Interviewer: Where a helix meets a strand and oily side chains lie among charged ones, a binder must cover the oil without leaving buried charges unpaired. That is the problem posed by this ArnR1-like winged helix-turn-helix domain-containing protein from Parvarchaeum.

The target is: MGFADSKKSINKLFLRDKPFLLLRTINESTQPVYATLLSKKIDCSYAYIVKLIKIMNKMDLIDFEVRDRKKIINLTQKGKKIFKILYELEH

The starting nanobody is: QVQLAESGGGLVQPGGSLRLSCSASGGYDSVNTLGWYRQAPGKQRELVASIRRRDPDRTNYADSVKGRFTISRDNVEKRVYLEMNNLKPEDTAVYYCNAATFTDDYWGQGTQVTVSS

The predicted pose of the binder on its target:
Amino acid sequence: MGFADSKKSINKLFLRDKPFLLLRTINESTQPVYATLLSKKIDCSYAYIVKLIKIMNKMDLIDFEVRDRKKIINLTQKGKKIFKILYELEH
Amino acid sequence: QVQLAESGGGLVQPGGSLRLSCSASGGYDSVNTLGWYRQAPGKQRELVASIRRRDPDRTNYADSVKGRFTISRDNVEKRVYLEMNNLKPEDTAVYYCNAATFTDDYWGQGTQVTVSS
């Protein structure tokens, strides 16, 4: 039940390129990642980036920490695993 | 929306202990970080301790409480706890439970902790 629902949610989310690009951008960054950075690098609205961040945080693919009133976005262990699986499917 | 309610405050002698509890209801699954803050009269509200909802080992503590206070949470019961040991007069404050999502912070009404002889 929960496994099937989770798999469907991940499949639907990653049918689009932008969510994968978000994970890749976070994974490859050598500097702190903020939502504004993601909006610029992925070329989509800030509102859409925030929507993706909320979805991915609820799915435990990303988390964040607060520094100087800004939220730094990181991949969770699950997020790193999902990124690797998706990367292999594209290559 | 997350609703938070604190309990467990009170009057205690220096060196004593208290356990604060906070119940959460509403959008708990959207919460990234749970925490306790405190505000003493005439001072700014300050972080006491925080814990990641999905990773109980990811904690932060204010330097003034390290080794004396322990934060924990129960995701099944949707509760956050602060174990306070070796209490000092400077720990006197109103303690607030906090839940942070990516876009919003939610707060309880606060519970008074008073450490006095």

Designer: Every structure and outcome here is computed, and none is measured in an assay. Numbering is sequential along each chain, not by an antibody scheme. Each step mutates the nanobody and is compared with the incumbent, the best design so far. The start has no reliably predicted docking position.

Interviewer: Would F102->H, in CDR3, cost it grip on the target?

Designer: Yes, its predicted grip loosens. Histidine is a smaller, more polar ring, but neither version docks convincingly, so contacts cannot explain the loss. The start stays.

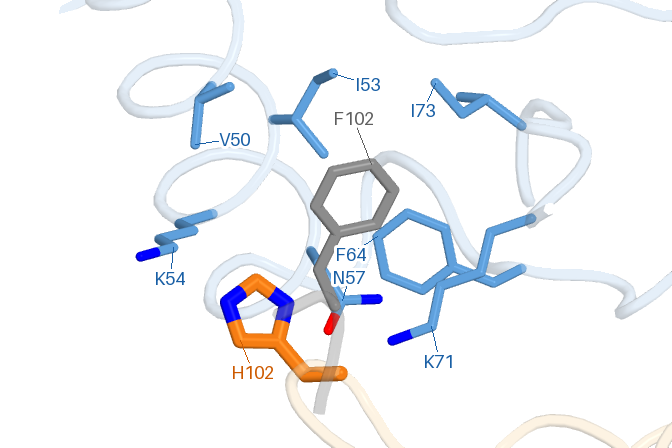
F102->H near target I53, F64 and K71, with the old side chain gray, the new one orange and target residues blue. Only one of the repeated predictions is pictured each time, with dashes for its possible hydrogen bonds; a bond that most other predictions lack is treated as absent in the text.

Interviewer: Should I worry about T101->Y, F102->D and D104->Y together?

Designer: Yes, binding is predicted to worsen. This moves CDR3's ring and charge around, still without a dependable pose to interpret. The start stays.

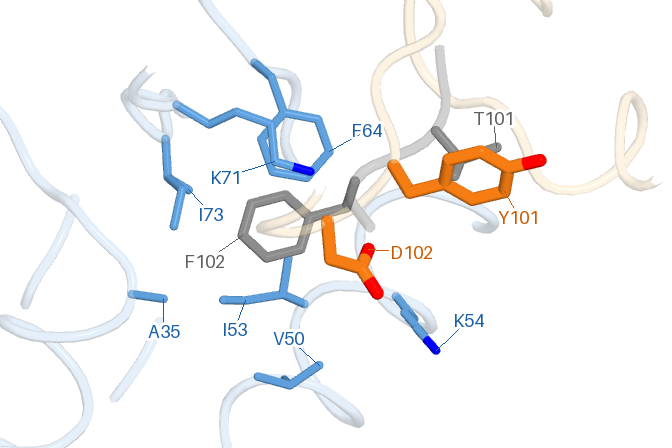
F102->D and T101->Y with target V50, I53, F64 and K71.

Interviewer: Say what R53->T, in CDR2, does to the interaction.

Designer: It tightens the modelled interaction and becomes the incumbent. The nanobody now settles against the target's helix and strands, yet its T53 makes no lasting contact. Removing the middle of three consecutive arginines may ease crowding or repulsion in the loop, though that is inference.

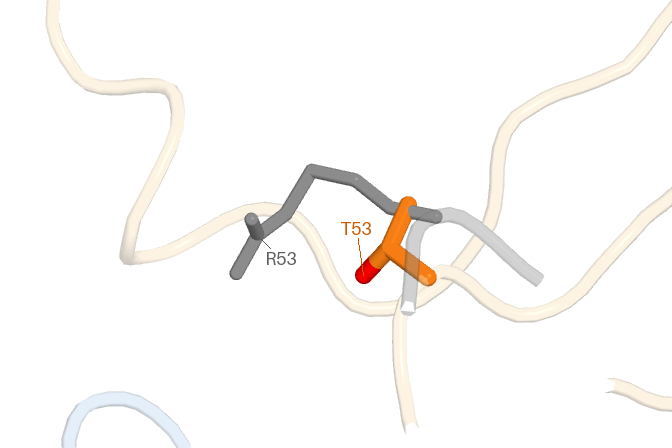
R53->T, with no target residue close enough to draw.

Interviewer: Does N32->T with R54->Y improve affinity?

Designer: No, predicted affinity drops sharply and the pose becomes uncertain. In the incumbent, CDR1's N32 hydrogen-bonds to target N57 and the backbone of F64. CDR2's R54 bonds to target N57 and lies against the acidic D60 and D63. Threonine is shorter and tyrosine uncharged, so either could be responsible. Both are discarded.

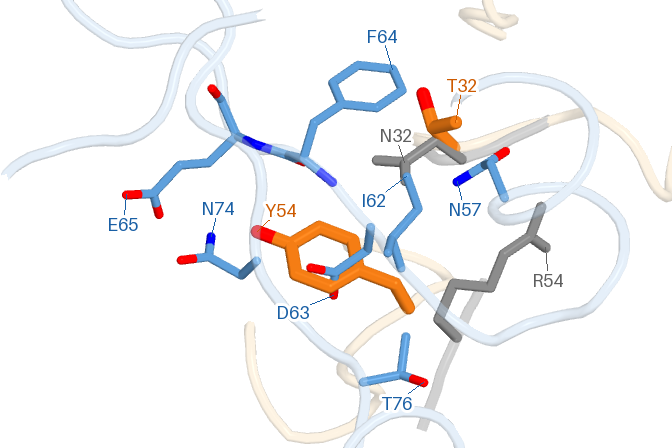
R54->Y and N32->T laid onto the earlier pose, near target N57, D63 and F64.

Interviewer: Would a variant with T33->S and R52->K lose grip?

Designer: Yes, the modelled grip loosens, so the incumbent stays. In CDR1, either residue at 33 only grazes target F64. In CDR2, R52 forms salt bridges with target D63 and E65, whereas lysine keeps D63 and loses E65. Binder N32 also loses its bond to the F64 backbone, though CDR3 gains bonds to target K71. Arginine's broad tip may span the acids better, but the mutations come as a pair.

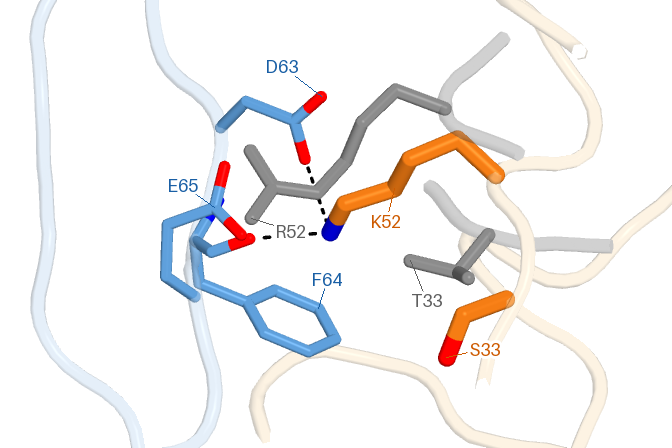
R52->K and T33->S beside target D63, F64 and E65.

Interviewer: Might N32->R, R52->L and F102->T wreck binding?

Designer: Yes, predicted binding is far worse, with no trustworthy pose, and the incumbent stays. Binder F102 normally nestles among target V50, I53, F64, I73 and the stem of K71. Threonine offers that oily patch much less, leucine cannot form R52's salt bridges, and arginine is bulky for N32's place. The blame cannot be divided.

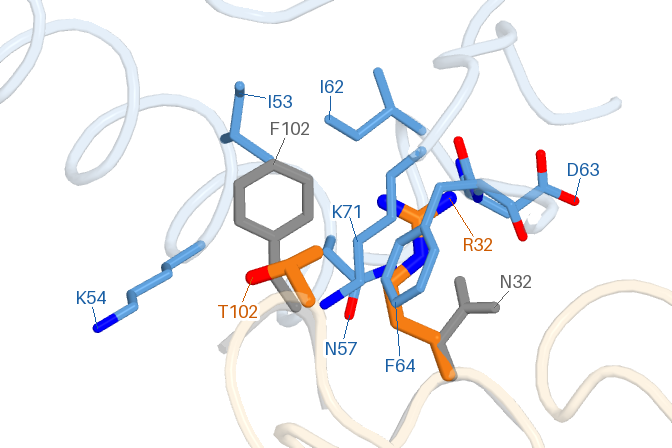
F102->T and N32->R laid onto the earlier pose, near target I53, N57 and F64.

Interviewer: What does F102->I do to the interaction?

Designer: It loosens it, by prediction, and is set aside. Isoleucine keeps target I53 and F64 but trades V50, K71 and I73 for K54, N57 and I62. Its CDR3 neighbours gain backbone bonds to K71, while CDR1 loses contacts with target K58, D63 and the F64 backbone. Those losses may outweigh the gains.

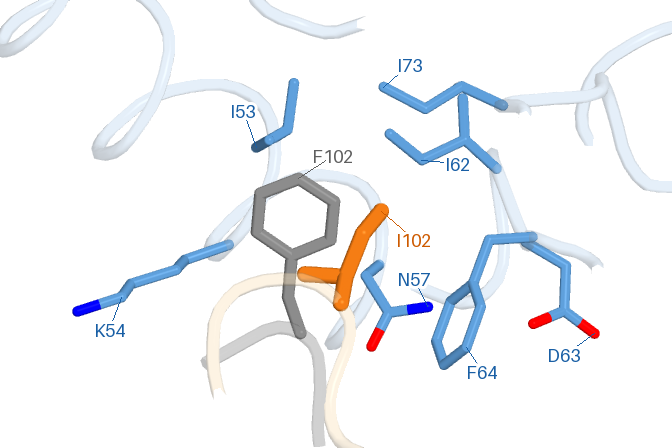
F102->I among target I53, K54, N57, I62 and F64.

Interviewer: Is affinity better with D29->I, R54->H and T101->W?

Designer: No, computed affinity falls steeply, the docking is unresolved, and the incumbent stays. Isoleucine cannot keep the salt bridge from CDR1's D29 to target K58. Histidine lacks R54's reach and dependable charge, and tryptophan adds bulk where T101 just brushes target F64 and K71. Any of these could matter.

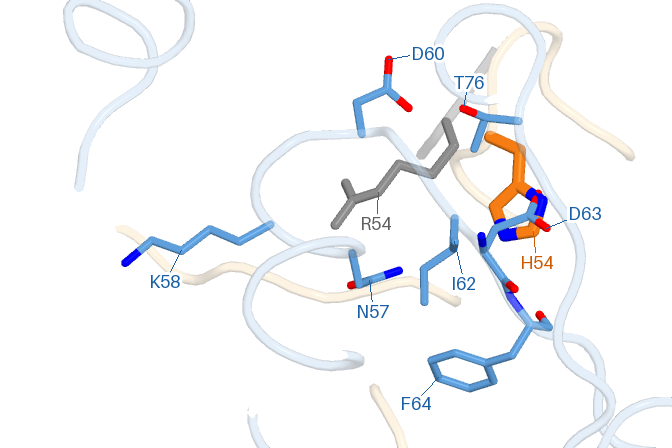
R54->H laid onto the earlier pose, near target N57, D60 and D63.

Interviewer: Would T33->I loosen the grip?

Designer: No, the predicted grip stays about the same, and the incumbent is unchanged. Isoleucine rests properly against target F64, and binder R58 gains a salt bridge to target E65. But binder D29 leaves target K58 and N32 loses its bond to the F64 backbone, so the changes seem to cancel.

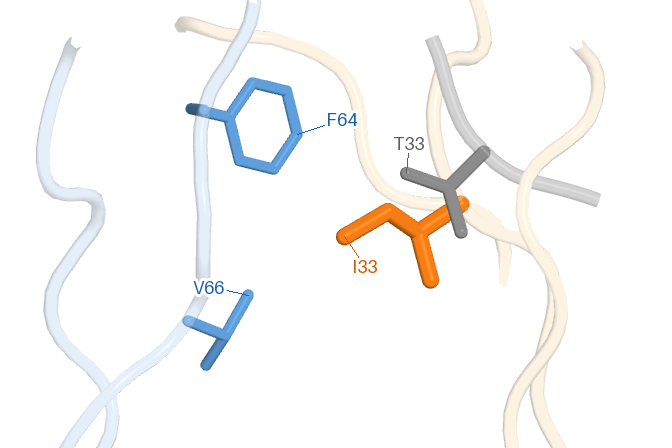
T33->I beside target F64 and V66.

Interviewer: Should N32->T with R54->L concern me?

Designer: Yes, binding is predicted to be much worse, with no settled pose. Leucine's side chain cannot donate R54's hydrogen bonds to target N57. However, N32->T is present again, so neither position is isolated. The incumbent stays.

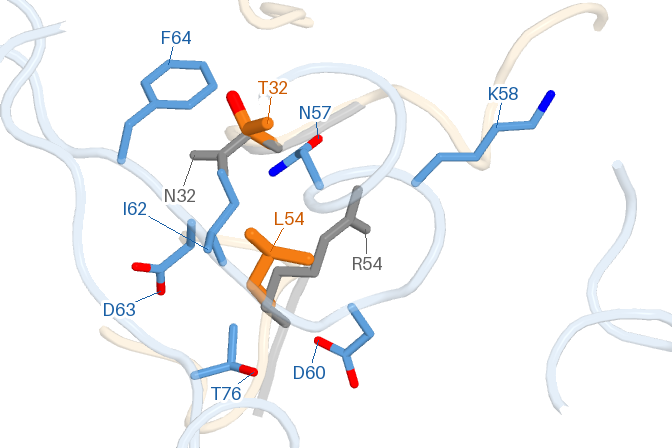
R54->L and N32->T laid onto the earlier pose, near target N57, D60 and D63.

Interviewer: Say what R54->K and A100->K do together.

Designer: They tighten the modelled interaction, giving a new incumbent. K54 keeps the bond to target N57's backbone and forms a salt bridge with D60, which suits a long, positive side chain. In CDR3, A100 grazes target F64, while K100 has no consistent partner. The bridge is a plausible cause, but neither mutation is tested alone.

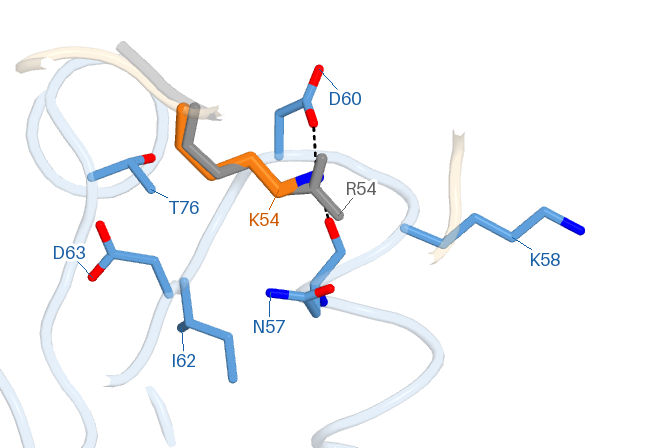
R54->K beside target N57, D60 and D63.

Interviewer: Do T33->I, K54->R and F102->I improve affinity?

Designer: Yes, predicted affinity improves, and this becomes the incumbent. I33 presses against target F64, R54 retains the N57 backbone bond and D60 bridge, and I102 lies among target I53, K54, N57, I62 and F64. Binder K100 now reaches target F64 and V66, and T101's backbone bonds to K71, although D29 loses its bridge to K58. Neither isoleucine helps alone in the earlier design, so their value seems to depend on their surroundings, perhaps on each other or on K100.

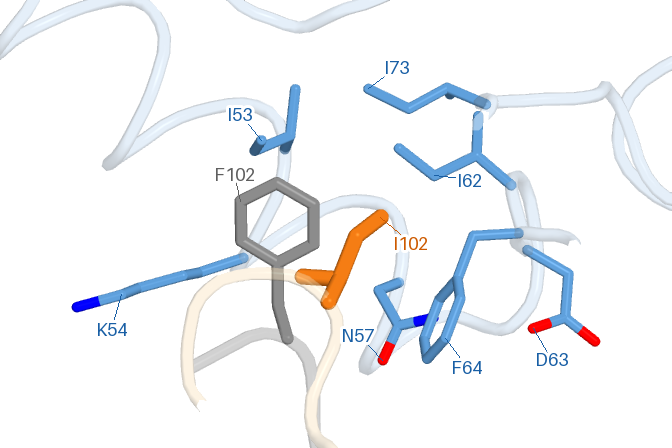
F102->I with target I53, K54, N57, I62 and F64.

Interviewer: With R54->L alone, would it lose grip?

Designer: Yes, the predicted grip loosens greatly and no reliable pose remains. Leucine can neither bond to target N57's backbone nor pair with D60. This isolates the position: a long, positive donor appears necessary, which fits lysine's tolerance and the losses involving tyrosine and histidine. R54 stays.

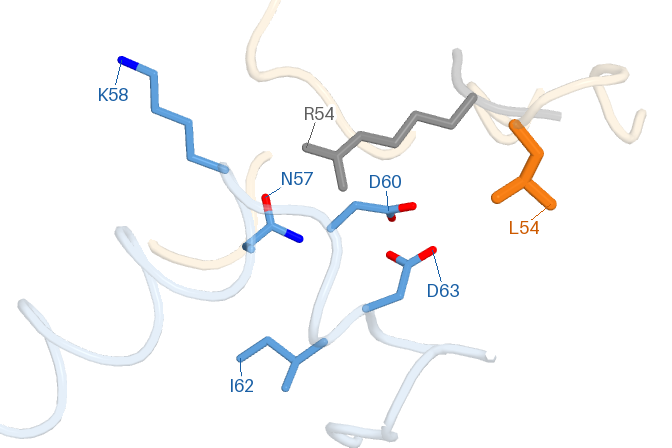
R54->L laid onto the earlier pose, near target N57 and D60.

Interviewer: Could T103->S with D104->L, in CDR3, harm binding?

Designer: Yes, modelled binding is far worse and the placement becomes doubtful. T103 leans on target I53 and K54, and serine lacks its methyl group. D104 bonds to target K71 through its backbone, which leucine could do in principle. Lost packing or awkward bulk might be at fault. The incumbent stays.

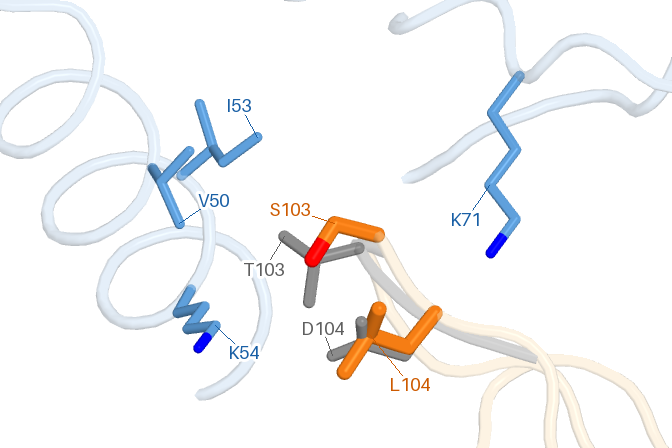
T103->S and D104->L laid onto the earlier pose, near target I53, K54 and K71.

Interviewer: What does D104->A do to the interaction?

Designer: Nothing notable; the predicted interaction holds. Alanine keeps the backbone bond to target K71, so the acid looks dispensable, and losing it is unlikely to explain the previous step. With no gain, D104 stays.

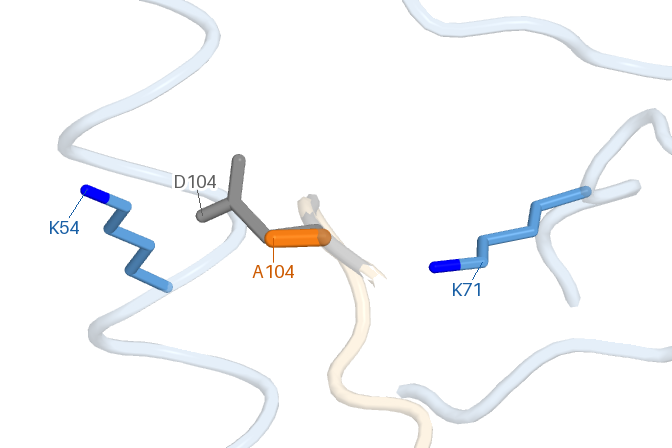
D104->A beside target K54 and K71.

Interviewer: Does affinity rise with N32->S, I33->F and T103->K?

Designer: No, computed affinity drops a long way, and the docking is no longer credible. Serine may fall short of target N57, phenylalanine may crowd F64, and lysine brings positive charge beside target K54. These causes cannot be separated, and the incumbent stays.

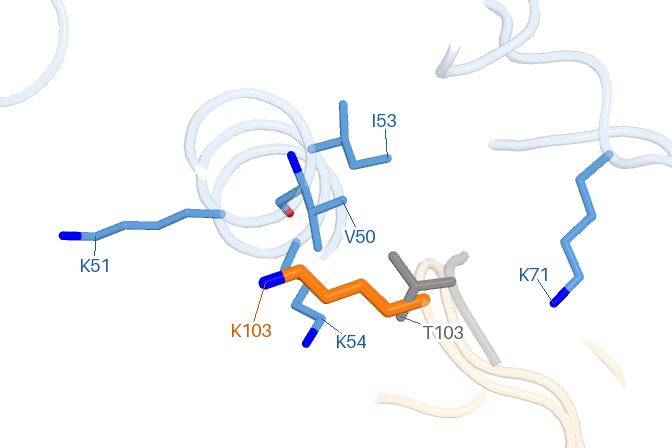
T103->K laid onto the earlier pose, near target I53, K54 and K71.

Interviewer: Would I102->T cost it grip?

Designer: Yes, the modelled grip weakens severely, leaving no secure pose. Threonine is branched like isoleucine but smaller and polar, probably a poor match for target I53, I62 and F64. The earlier losses involving histidine, aspartate and threonine here fit that reading. I102 stays.

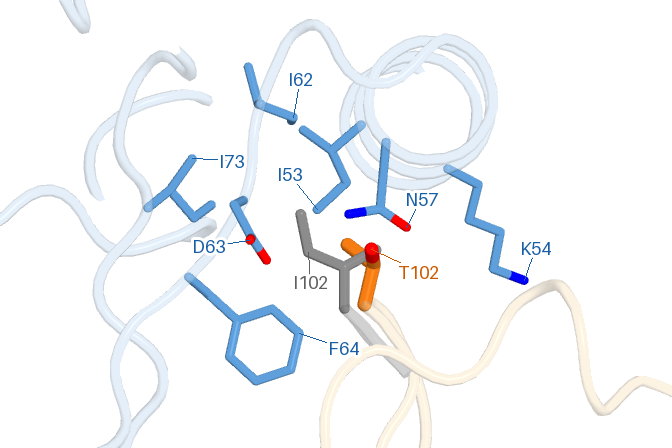
I102->T laid onto the earlier pose, near target I53, I62 and F64.

Interviewer: Should I worry about R52->Q?

Designer: Yes, binding is predicted to worsen, so R52 stays. Glutamine keeps neither arginine's bond to target F64's backbone nor its salt bridge with E65, and binder R58 loses E65 too. Polarity without charge and reach seems insufficient here.

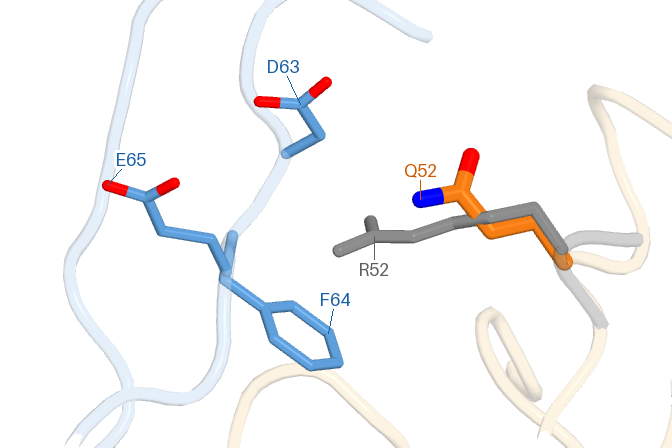
R52->Q beside target D63, F64 and E65.

Interviewer: Which design comes out best?

Designer: The incumbent from step 12, carrying T33->I, R53->T, A100->K and F102->I. It is predicted to bind far better than the start, with a confidently modelled interface.

Its sequence is: QVQLAESGGGLVQPGGSLRLSCSASGGYDSVNILGWYRQAPGKQRELVASIRTRDPDRTNYADSVKGRFTISRDNVEKRVYLEMNNLKPEDTAVYYCNAKTITDDYWGQGTQVTVSS

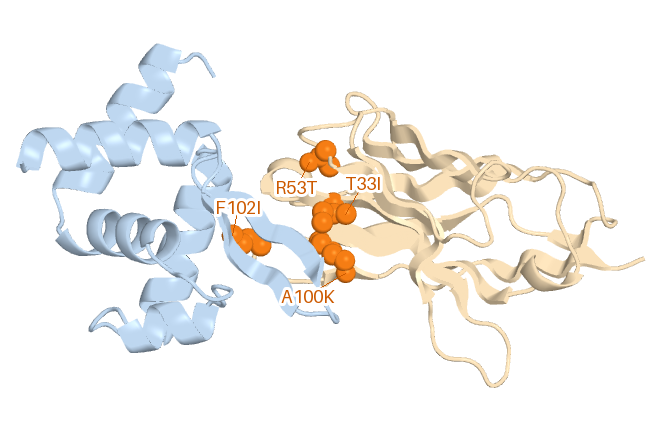
The final complex, target pale blue and binder pale orange, with side chains that differ from the start as orange spheres.

Interviewer: What does this target want from a binder?

Designer: The predictions favor a hydrophobic centre with charged partners around it. Binder 102 needs an oily side chain against target I53 and F64, isoleucine in the final setting, with I33 and K100 also covering F64. Binder 54 needs arginine or lysine for target D60 and the N57 backbone. Arginine at 52 is favored for target E65 and the F64 backbone, and R58 also pairs with E65.

CDR3 holds target K71 through the backbones of 101 and 104 and a salt bridge from D105, with alanine tolerated at 104. Threonine is favored over arginine at binder 53, despite making no steady contact. Binder N32, bonded to target N57, and T103, against I53 and K54, are prudent to keep, though neither is changed alone. The predictions argue most clearly against a small polar residue at 102 and against removing the positive charge at 54 or 52.